# Substitutions in a Minibinder Against a Peptidase M23 Domain-Containing Protein

The target is a peptidase M23 domain-containing protein from a Desulfobacterales bacterium.

Target sequence: MKTVTIKPPWLLGFTRRFISLNQPLMQDFGAWHFQPGMRFQEKAQWWRPGFSRSTPHEGVDFCCFKDKAGELVYLRPGCKIPALFKGRVAALFDDFLGRSLYIVHKDNGCQLSGTIYAHIQPVPEITVGRVVEAGEVVGVTAPQRRSGPLRSHLHLSMCRAAKNVPPPTDWQTIHHLPIELINPFS

Starting minibinder sequence: MSEEEKGKVLRVIRKREGDNLIIILYYRNSSGTLYRVETSLSSEAFSVDDDDDIKIIISDILEYLKEHL

Predicted starting complex, target first:
């Protein structure tokens, strides 16, 4: 009997749905590509060699993948973003490239788990209080800003917070709220 | 014309260990090879009692196993 470990399991479903939603770009998808600075708690600015983030990275960045021939392919504006899990939209706020969407999910304790989808343009139906299903398209990757080298990508954070913690109003306030950021790849 | 000749999940075990939900699948592929497939999730990110979320995760794992194993 052979042993197989899958970590993290959510990435399988997210990737499969992302590929299905974003044809023909994803036609020959091989694997997501993560350079230094794209993973949780990394300090490098992957868009600006030699520079560091002011705080450790709050999540993971999906910017590019290698196709089956080993060629690097970058996401484009307008890539459809599926929700990871069923949940309720708790906040929408502006970020550097677009908007950030905070979805809270059920928890059996005094705390809620959450996912944050940043640098997106939410679909019109996404408003605070909306219940979303797993795999539902919640937005698209926002256009690259003309000033600066940061290209279109999805930033994904995972977190937990007590039920009485107010939703964040921007990324700066996240660092001042009792919200625990979690490594999405653990 | 039997569906069983494809990969098949023989047993699913779900348990909590500390802050993690552990899911173990015993899987037999189309060639008859037996696999013990293990994954873990932070219970801080998931409700361990939400059967709908767990069913989605298991379905995604099964699709992966069928494609790669």
């Amino acid at each position: 009997m052979k042993t197989v470990t899958i970590k993290p399991p959510w990435l399988l479903g997210f990737t499969r749905r992302f590929i299905s939603l974003n044809q023909p770009l994803m036609q020959d998808f091989g694997a997501w590509h993560f350079q230094p600075g794209m993973r949780f708690q990394e300090k490098a600015q992957w868009w600006r060699p030699g520079f560091s983030r002011s705080t450790p990275h709050e999540g993971v960045d999906f910017c590019c993948f290698k196709d089956k021939a080993g060629e690097l392919v970058y996401l484009r504006p307008g890539c459809k973003i599926p929700a990871l899990f069923k949940g309720r939209v708790a906040a929408l706020f502006d970020d550097f490239l677009g908007r950030s969407l905070y979805i809270v999910h059920k928890d059996n304790g005094c705390q809620l788990s959450g996912t944050i989808y940043a640098h997106i343009q939410p679909v019109p139906e996404i408003t605070v209080g909306r219940v979303v299903e797993a795999g539902e398209v919640v937005g698209v990757t926002a256009p690259q800003r003309r000033s600066g080298p940061l290209r279109s990508h999805l930033h994904l954070s995972m977190c937990r917070a007590a039920k009485n913690v107010p939703p964040p109003t921007d990324w700066q306030t996240i660092h001042h709220l009792p919200i625990e950021l979690i490594n999405p790849f653990s | 014309m039997s569906e069983e000749e494809k990969g098949k999940v023989l047993r699913v075990i779900r348990k909590r260990e500390g802050d993690n939900l552990i899911i173990i699948l015993y899987y037999r592929n189309s060639s008859g090879t037996l696999y013990r497939v293990e994954t873990s999730l932070s219970s801080e990110a998931f409700s361990v009692d939400d059967d709908d979320d767990i069913k989605i995760i298991i379905s995604d794992i099964l699709e992966y196993l069928k494609e790669h194993l």

Every gain, loss or null result described here, like every structure, is a computed estimate and not a measurement.

## Glu44Lys and Ala45Ile

Binder residues 44 and 45 are neighbors in a loop. What happens if the acidic Glu44 becomes lysine and the small Ala45 becomes isoleucine?

Prediction: the double mutant is predicted to bind better than the starting design, and it becomes the working design. Glu44 packs against the target's Arg160 and forms a salt bridge with it, but also lies near the like-charged Glu180 of the target. Lys44 still packs on Arg160, adds Ile182, and pairs with Glu180 instead. Ala45 offers only a backbone hydrogen bond to the target's Ser113; Ile45 gives that up and packs on Phe85, Met158 and Ile182. A likely reason is that repulsion from Glu180 turns into attraction while a greasy side chain meets a largely greasy patch. The two effects can't be separated here.

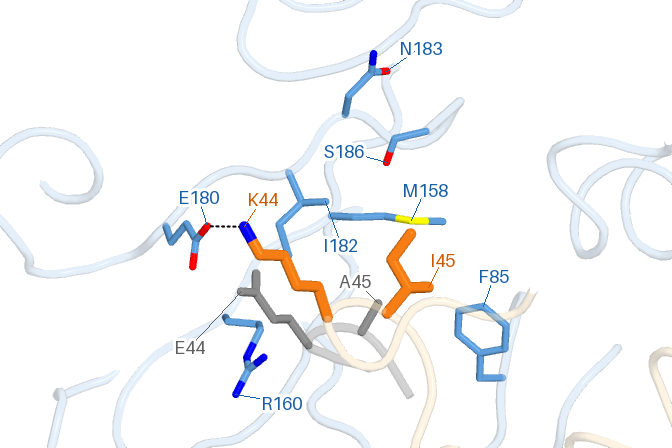
Close-up of Glu44Lys and Ala45Ile, with the old side chains in gray, the new ones in orange and target residues including Phe85, Met158, Arg160, Glu180 and Ile182 in blue. Only one of the repeated predictions is pictured each time, with dashes for its possible hydrogen bonds; the text goes by what most predictions agree on, which may be fewer bonds.

## Ser42Lys

Ser42 sits at the end of a binder strand, just before that loop. Does a long, positively charged side chain help here?

Prediction: this mutant comes out behind the working design, which stays as it is. Ser42 has no steady contact with the target, and Lys42 gains little more than a light touch on the target's Ser186. Other contacts shift: binder Asp19 forms a salt bridge with the target's Arg160, Ile45 reaches Ser113, and Lys44 now lies near Arg160, which carries the same charge. Since some of these changes look favorable, the contacts do not clearly explain the drop.

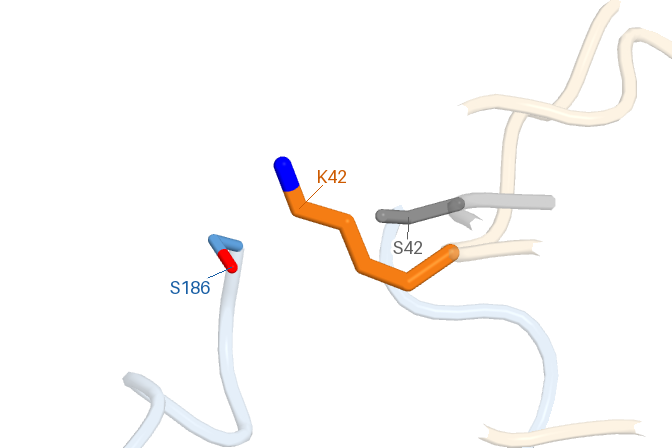
Close-up of Ser42Lys, with the target's Ser186.

## Tyr64Ile

Tyr64 is on the binder's helix. Can a smaller, purely aliphatic side chain take its place?

Prediction: predicted binding is greatly reduced, and the working design is kept. Tyr64 packs on the target's Leu12. For Ile64 the model gives no reliable placement, so its contacts can't be compared with the old ones. The simplest inference is that the aromatic ring matters: isoleucine is greasy too, but it has no flat ring to lay against Leu12.

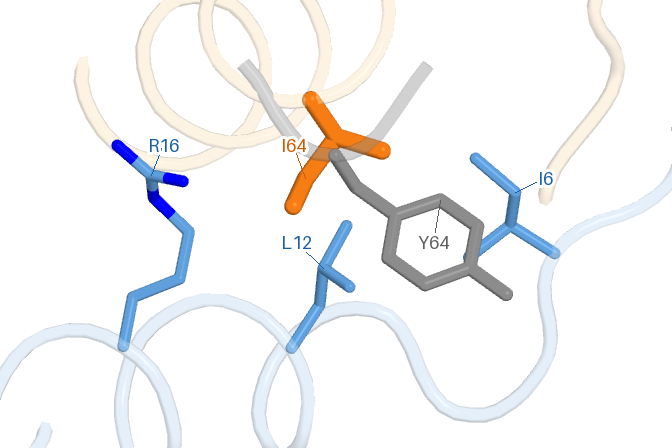
Close-up of Tyr64Ile, with the target's Ile6, Leu12 and Arg16.

## Lys44Tyr and Ile61Trp

This pair changes the loop and the helix together. Lys44 becomes tyrosine, and Ile61 becomes the much larger tryptophan. Is the added aromatic surface useful?

Prediction: the double mutant is predicted to bind far worse, so the working design does not change. Tyr44 keeps its packing on the target's Arg160 but loses Ile182 and the salt bridge with Glu180, since tyrosine has no positive charge to offer. Trp61 does well on paper: it keeps Ile6, adds Pro9, and its side chain hydrogen-bonds to the backbone of Pro9. Elsewhere, binder Val37 gains packing on Val4 while Thr39 loses Ile6. The contact changes do not account for so large a fall, and the pair does not show which substitution is responsible.

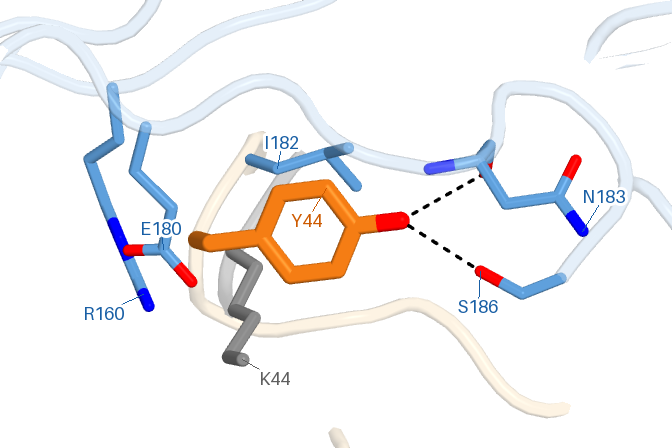
Close-up of Lys44Tyr, with target residues including Arg160, Glu180 and Ile182.

## Ser47Asn and Asp53Met

Ser47 is in the binder's loop, and Asp53 is on its helix. What follows from a slightly larger polar residue at 47 and a greasy one at 53?

Prediction: predicted binding is improved, and this mutant becomes the working design. Ser47 only grazes the target's Lys106, whereas Asn47 packs against it. Asp53 has no steady partner on the target, while Met53 packs on Phe85. Ile45 loses its own contact with Phe85, so part of the gain there is an exchange. A plausible reason is that methionine suits the aromatic Phe85 better than a charged aspartate does, but the two substitutions arrive together and neither can be credited alone.

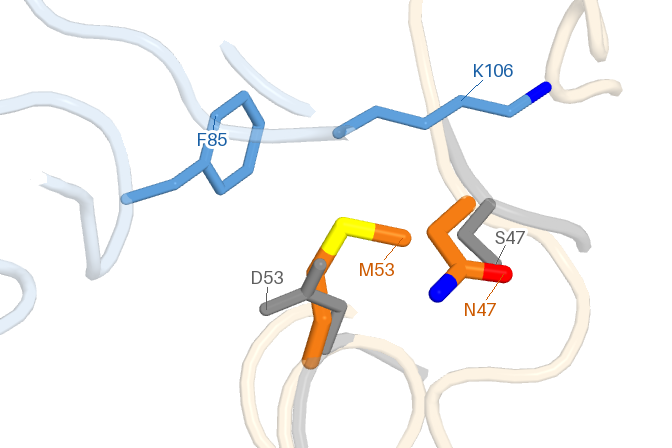
Close-up of Ser47Asn and Asp53Met, with the target's Phe85 and Lys106.

## Lys44Phe and Asn47Ser

Here Lys44 becomes phenylalanine, and Asn47 goes back to the serine of the starting design. Can an aromatic ring stand in for the charge at 44?

Prediction: predicted affinity is far lower, and the working design stands. Phe44 keeps the backbone hydrogen bond to the target's Ser113 and packs widely, on Ser113, Met158, Cys159 and Arg160. It cannot keep the salt bridge with Glu180, though it also removes the like charge near Arg160. Ser47 has no steady contact, so packing on Lys106 is gone. Ile45 also loses Met158, while binder Ile61 gains Pro9. Lost contacts at both positions may contribute, but the pair leaves their shares unknown.

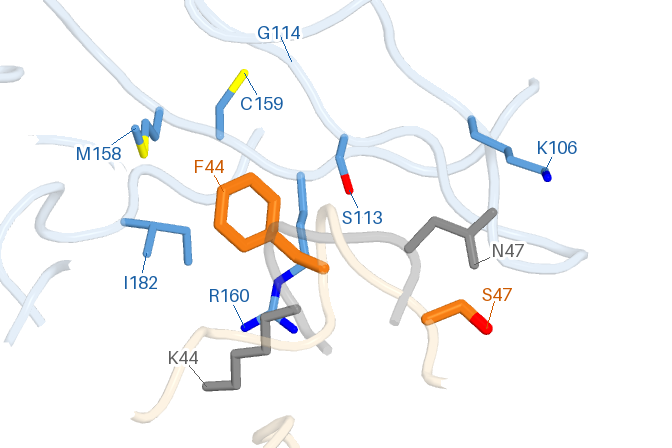
Close-up of Lys44Phe and Asn47Ser, with target residues including Lys106, Ser113, Met158, Cys159 and Arg160.

## Leu41Lys and Leu69Phe

Leu41 is on a binder strand, and Leu69 is the chain's last residue. What if the first becomes charged and the second aromatic?

Prediction: this mutant is predicted to bind far worse, and the working design is retained. Leu41 packs on the target's Pro9, while Leu69 makes only slight contact with Val4. Neither new side chain can be placed with confidence. Swapping a greasy leucine for a charged lysine against proline is the likelier source of trouble, given how little Leu69 does, but that remains an inference from a paired change.

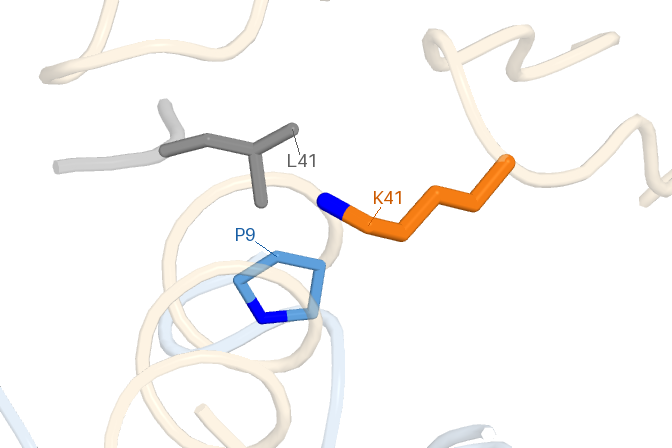
Close-up of Leu41Lys, with the variant laid onto the earlier design's pose and the target's Pro9 shown.

## Tyr26Asn and Ile45Asn

Tyr26 is on a binder strand, and Ile45 is in the loop. Both become asparagine, which is smaller and polar. How much do these two greasy contacts count?

Prediction: predicted binding is about unchanged, and the working design is not replaced. Tyr26 packs on the target's Met1, a contact Asn26 does not keep. Ile45 packs on Met158 and Ile182, and Asn45 holds only Ile182. Lys44 no longer packs on Arg160, and Asn47 exchanges its packing on Lys106 for a side-chain hydrogen bond to that residue's backbone. Binder Phe46 picks up Met158. These new contacts may offset the losses, so the result doesn't show that either original residue is idle.

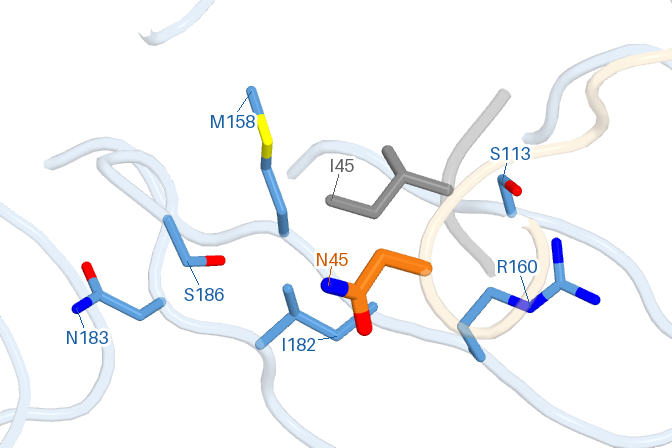
Close-up of Ile45Asn, with target residues including Ser113, Met158, Arg160 and Ile182.

## Ser40Trp and Lys44Tyr

Ser40 is on the binder strand that runs into the loop. What does a large tryptophan do there, combined with tyrosine at 44?

Prediction: the double mutant comes out behind, and the working design remains. Ser40 brushes the target's Ile6, Lys7 and Pro9; Trp40 packs on Thr5 and Lys7 instead. Tyr44 keeps the backbone hydrogen bond to Ser113 and the packing on Arg160, but the salt bridge with Glu180 disappears, along with the like charge near Arg160. The extra packing by tryptophan evidently does not rescue the pair, and the contacts do not say which substitution costs more.

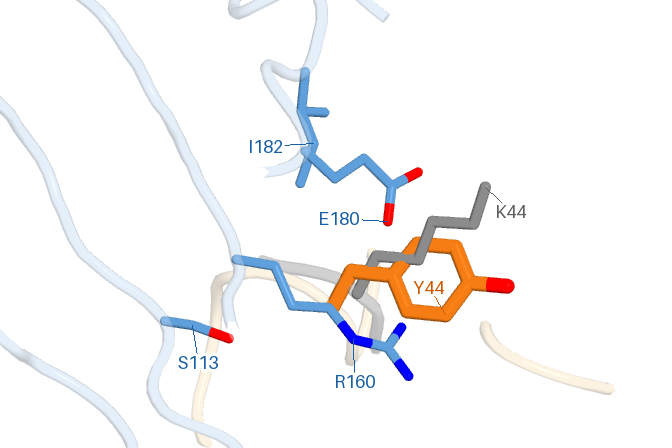
Close-up of Lys44Tyr, with the target's Ser113, Arg160, Glu180 and Ile182.

## Glu38Gln and Ile56Val

Glu38 is on a binder strand, and Ile56 is on the helix. Glutamine removes a charge while keeping the length; valine trims a greasy side chain. Does either detail matter?

Prediction: predicted affinity is essentially the same, so the working design is kept. Residue 38 bonds to the target's Val4 and Ile6 backbone to backbone, and Gln38 retains both bonds. That fits the result, because these bonds do not depend on the side chain's charge. Val56 packs on the target's Ala134, where Ile56 only touches it and Arg17 lightly. In the loop, Ile45 loses Met158, and Asn47 trades packing on Lys106 for side-chain hydrogen bonds to the backbones of Lys106 and Asp107.

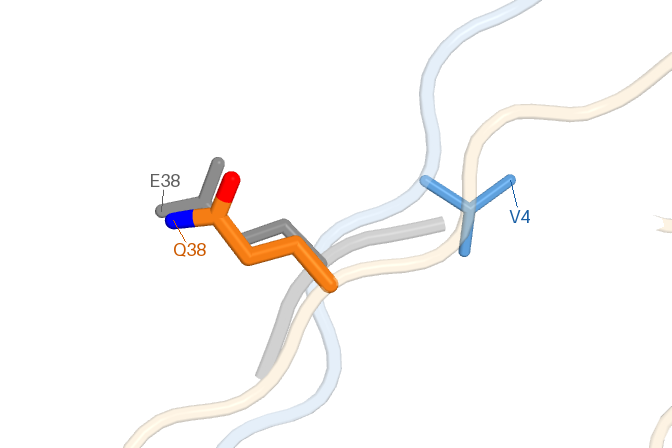
Close-up of Glu38Gln, with the target's Val4.

## Tyr26Ile and Arg36Phe

These residues are on two binder strands, and both pack on the target's Met1. What if isoleucine and phenylalanine replace them?

Prediction: there is no clear change in predicted binding, and the working design carries on. Ile26 loses steady contact with the target. Phe36 still packs on Met1 and keeps its backbone-to-backbone hydrogen bonds with Lys2 and Val4. Losses appear nearby too: Tyr35 no longer packs on Val4, Val37 on Ile6, or Lys44 on Arg160. The preserved strand pairing at 36 is a reasonable explanation for how little the prediction moves.

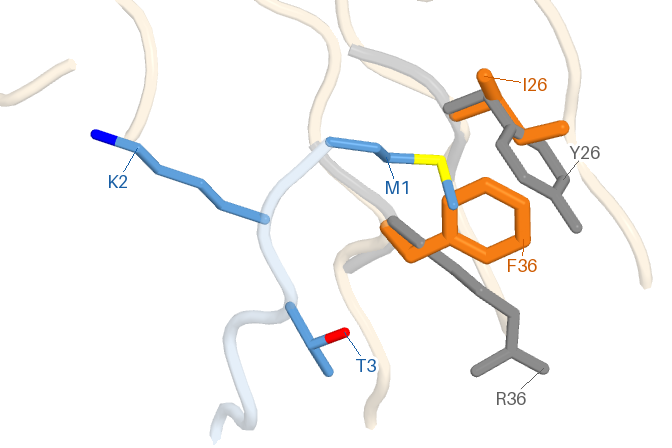
Close-up of Arg36Phe and Tyr26Ile, with the target's Met1, Lys2 and Thr3.

## Tyr35Glu and Ile56Phe

Tyr35 is in the middle of a binder strand, and Ile56 is on the helix. One aromatic ring is removed as another is added. Do they balance?

Prediction: they do not; predicted binding is greatly reduced, and the working design stays. Tyr35 packs on the target's Lys2 and Val4, while Glu35 only grazes Met1, Lys2 and Val4. Phe56 packs on Arg17 and Ala134, which is more than Ile56 manages. Nearby, binder Thr33 loses its packing on Lys2, and Leu34 loses its backbone-to-backbone hydrogen bond with the same residue. Losing the broad tyrosine ring probably hurts, even with an acid placed near a lysine, though the paired change prevents a firm verdict.

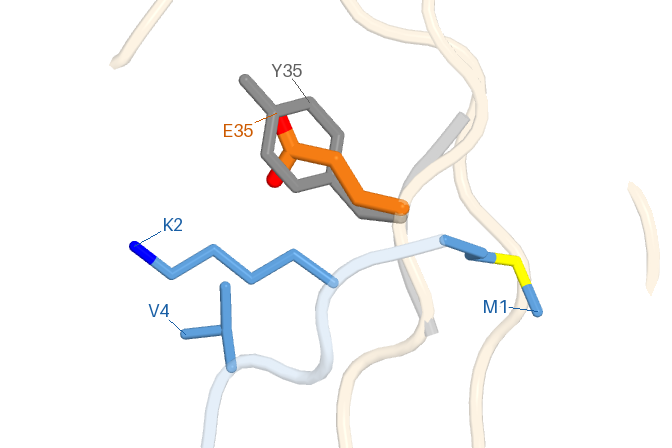
Close-up of Tyr35Glu, with the target's Met1, Lys2 and Val4.

## Leu34Ile and Glu67Thr

Leu34 is on the same strand, and Glu67 is near the end of the helix. Leucine changes to its isomer, and a charged residue to a small polar one. Is the interface sensitive to this?

Prediction: predicted binding is about level with the working design, which is left in place. Ile34 packs on the target's Met1 and keeps the backbone-to-backbone hydrogen bond with Lys2, just as Leu34 does. Glu67 only skims the target's Arg16, and Thr67 has no steady contact at all. Similar size and greasiness at 34, and little to lose at 67, fit the flat result.

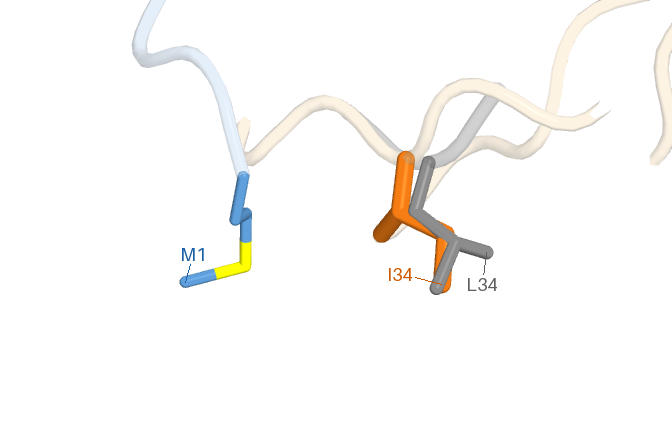
Close-up of Leu34Ile, with the target's Met1.

## Phe46Tyr

Phe46 is in the binder's loop. Tyrosine keeps the ring and adds a hydroxyl group. What does that one group change?

Prediction: the mutant comes out ahead, and it becomes the working design. Phe46 packs on the target's Phe85, and Tyr46 keeps that contact while also packing on Pro9. The neighboring Ile45 gains a backbone hydrogen bond to His105. As a single substitution, this gain belongs to Phe46Tyr. The likely reason is that the ring is retained while contact with the target widens.

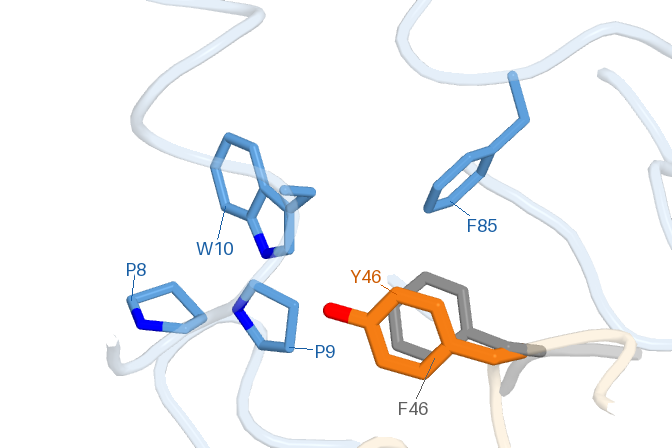
Close-up of Phe46Tyr, with the target's Pro8, Pro9, Trp10 and Phe85.

## Tyr26Thr and Glu67Ser

Both positions have been changed before, with different partners. What do two small polar residues do at 26 and 67?

Prediction: predicted affinity is much the same, and the working design holds. Thr26 loses the packing of Tyr26 on the target's Met1, and Ser67 loses the faint touch of Glu67 on Arg16. Binder Leu34 also lets go of Met1, and Tyr35 of Val4. The strand's other contacts may be enough to absorb these losses, as Met1 is at the very end of the target chain shown.

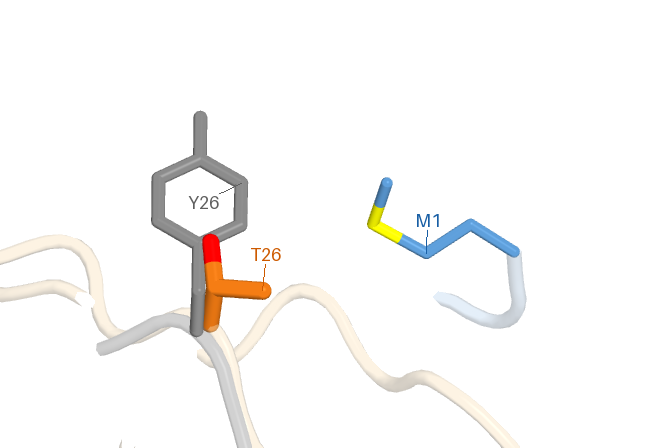
Close-up of Tyr26Thr, with the target's Met1.

## Val37Ile and Asn47Ser

Val37 is on the binder strand, and Asn47 is in the loop. Isoleucine adds a little bulk at 37, while 47 returns to serine. Are these mild swaps neutral?

Prediction: the double mutant is predicted to bind worse, and the working design is unaltered. Ile37 keeps the packing on the target's Val4 and Ile6. Ser47 still packs on Lys106 and adds a side-chain hydrogen bond to its backbone, and Tyr46 gains Trp10. Against that, backbone hydrogen bonds are lost from Ser43 to Lys106 and from Ile45 to His105, and Tyr35 loses Val4. The lost backbone bonds in the loop may underlie the decline, but which substitution disturbs them is not clear.

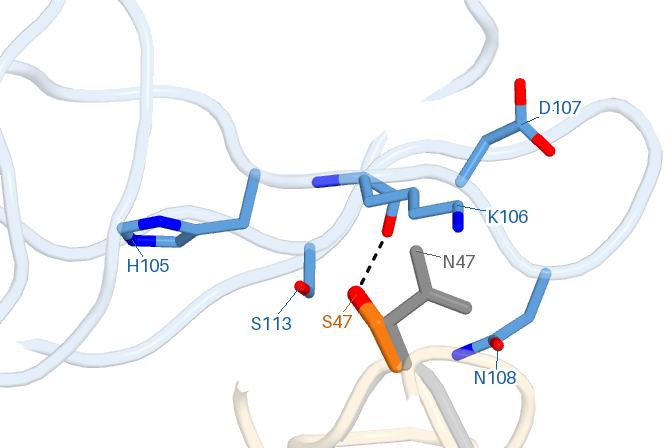
Close-up of Asn47Ser, with target residues including His105, Lys106, Asp107 and Ser113.

## Tyr64His

Position 64 on the helix is tested again, now with a smaller, more polar aromatic ring. Is histidine close enough to tyrosine?

Prediction: predicted binding is practically unchanged, and the working design is not displaced. His64 packs on the target's Leu12, as Tyr64 does. Set beside the large loss with isoleucine, this suggests that a ring at this position counts for more than tyrosine's exact size or its hydroxyl.

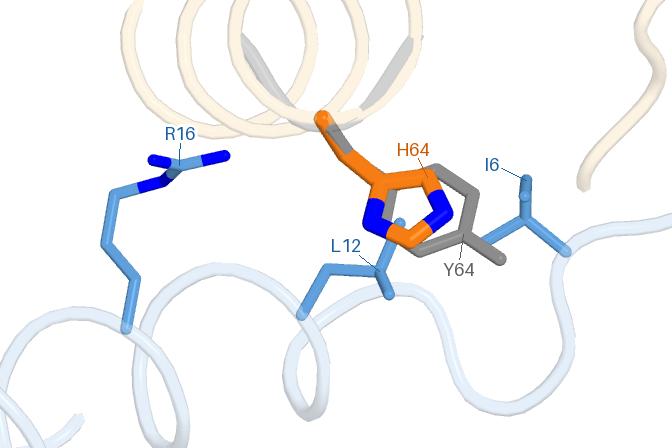
Close-up of Tyr64His, with the target's Ile6, Leu12 and Arg16.

## Lys44Trp

Lys44 is replaced once more, this time alone and by the largest aromatic residue. Does the loop need its positive charge?

Prediction: the mutant is predicted to bind about as well as the working design, which therefore remains. Trp44 keeps the backbone hydrogen bond to the target's Ser113 and the packing on Arg160. It loses Ile182 and the salt bridge with Glu180, but also the like charge near Arg160. Meanwhile Tyr46 gains packing on Trp10 and a side-chain hydrogen bond to its backbone. These gains and losses may roughly cancel.

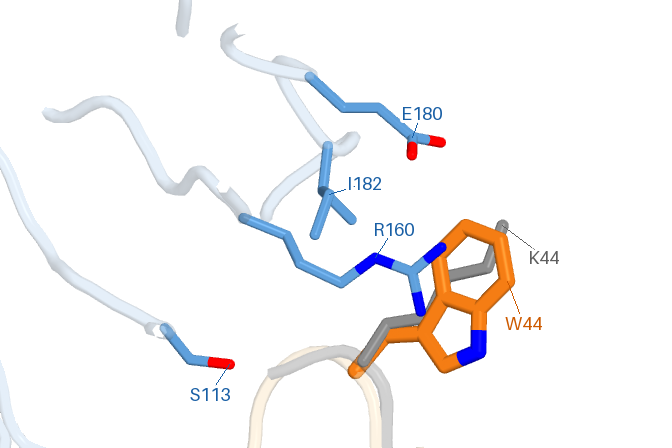
Close-up of Lys44Trp, with the target's Ser113, Arg160, Glu180 and Ile182.

## The final design

The overall best is the mutant completed by Phe46Tyr. It differs from the starting design by Glu44Lys, Ala45Ile, Phe46Tyr, Ser47Asn and Asp53Met, and is predicted to bind far better.

Final minibinder sequence: MSEEEKGKVLRVIRKREGDNLIIILYYRNSSGTLYRVETSLSSKIYNVDDDDMIKIIISDILEYLKEHL

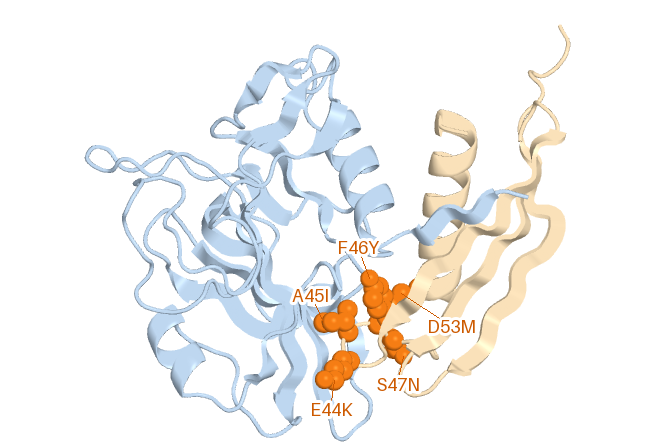
The whole final complex, with the target in pale blue, the binder in pale orange and the side chains that differ from the start as orange spheres.

## What this target wants from a binder

The predictions favor a binder strand, residues 33 to 39, paired with the target's Lys2 to Ile6. Backbone hydrogen bonds carry much of this pairing, so side chains at 34, 36 and 38 can vary: isoleucine, phenylalanine and glutamine are each tolerated there in paired tests. Position 35 appears to want a broad aromatic side chain, since glutamate appears in a pair that falls far behind. Leucine at 41 suits Pro9, and lysine there is best avoided, with the same caution about its partner.

On the helix, position 64 needs an aromatic ring over Leu12; tyrosine and histidine serve, isoleucine does not. Methionine at 53 is favored near Phe85, though it is tested only alongside Asn47. Asp60, which pairs with the target's Arg16 and Arg17, is never varied, so its value is inferred from charge alone.

In the loop, tyrosine at 46 has the clearest support. Lysine at 44 matches Glu180, and tryptophan equals it; tyrosine and phenylalanine appear only in losing pairs, so they are doubtful rather than excluded. Isoleucine at 45 suits the greasy patch, yet asparagine is tolerated alongside Tyr26Asn. Asparagine at 47 is the safer choice, as both returns to serine come in weaker pairs. Lysine at 42 is disfavored on its own.

Positions 26 and 67 look permissive, and are reasonable places to change residues for other purposes. The broader lesson is that added bulk or extra contacts do not guarantee a better prediction: the tryptophans at 40 and 61 both gain packing in mutants that fall behind.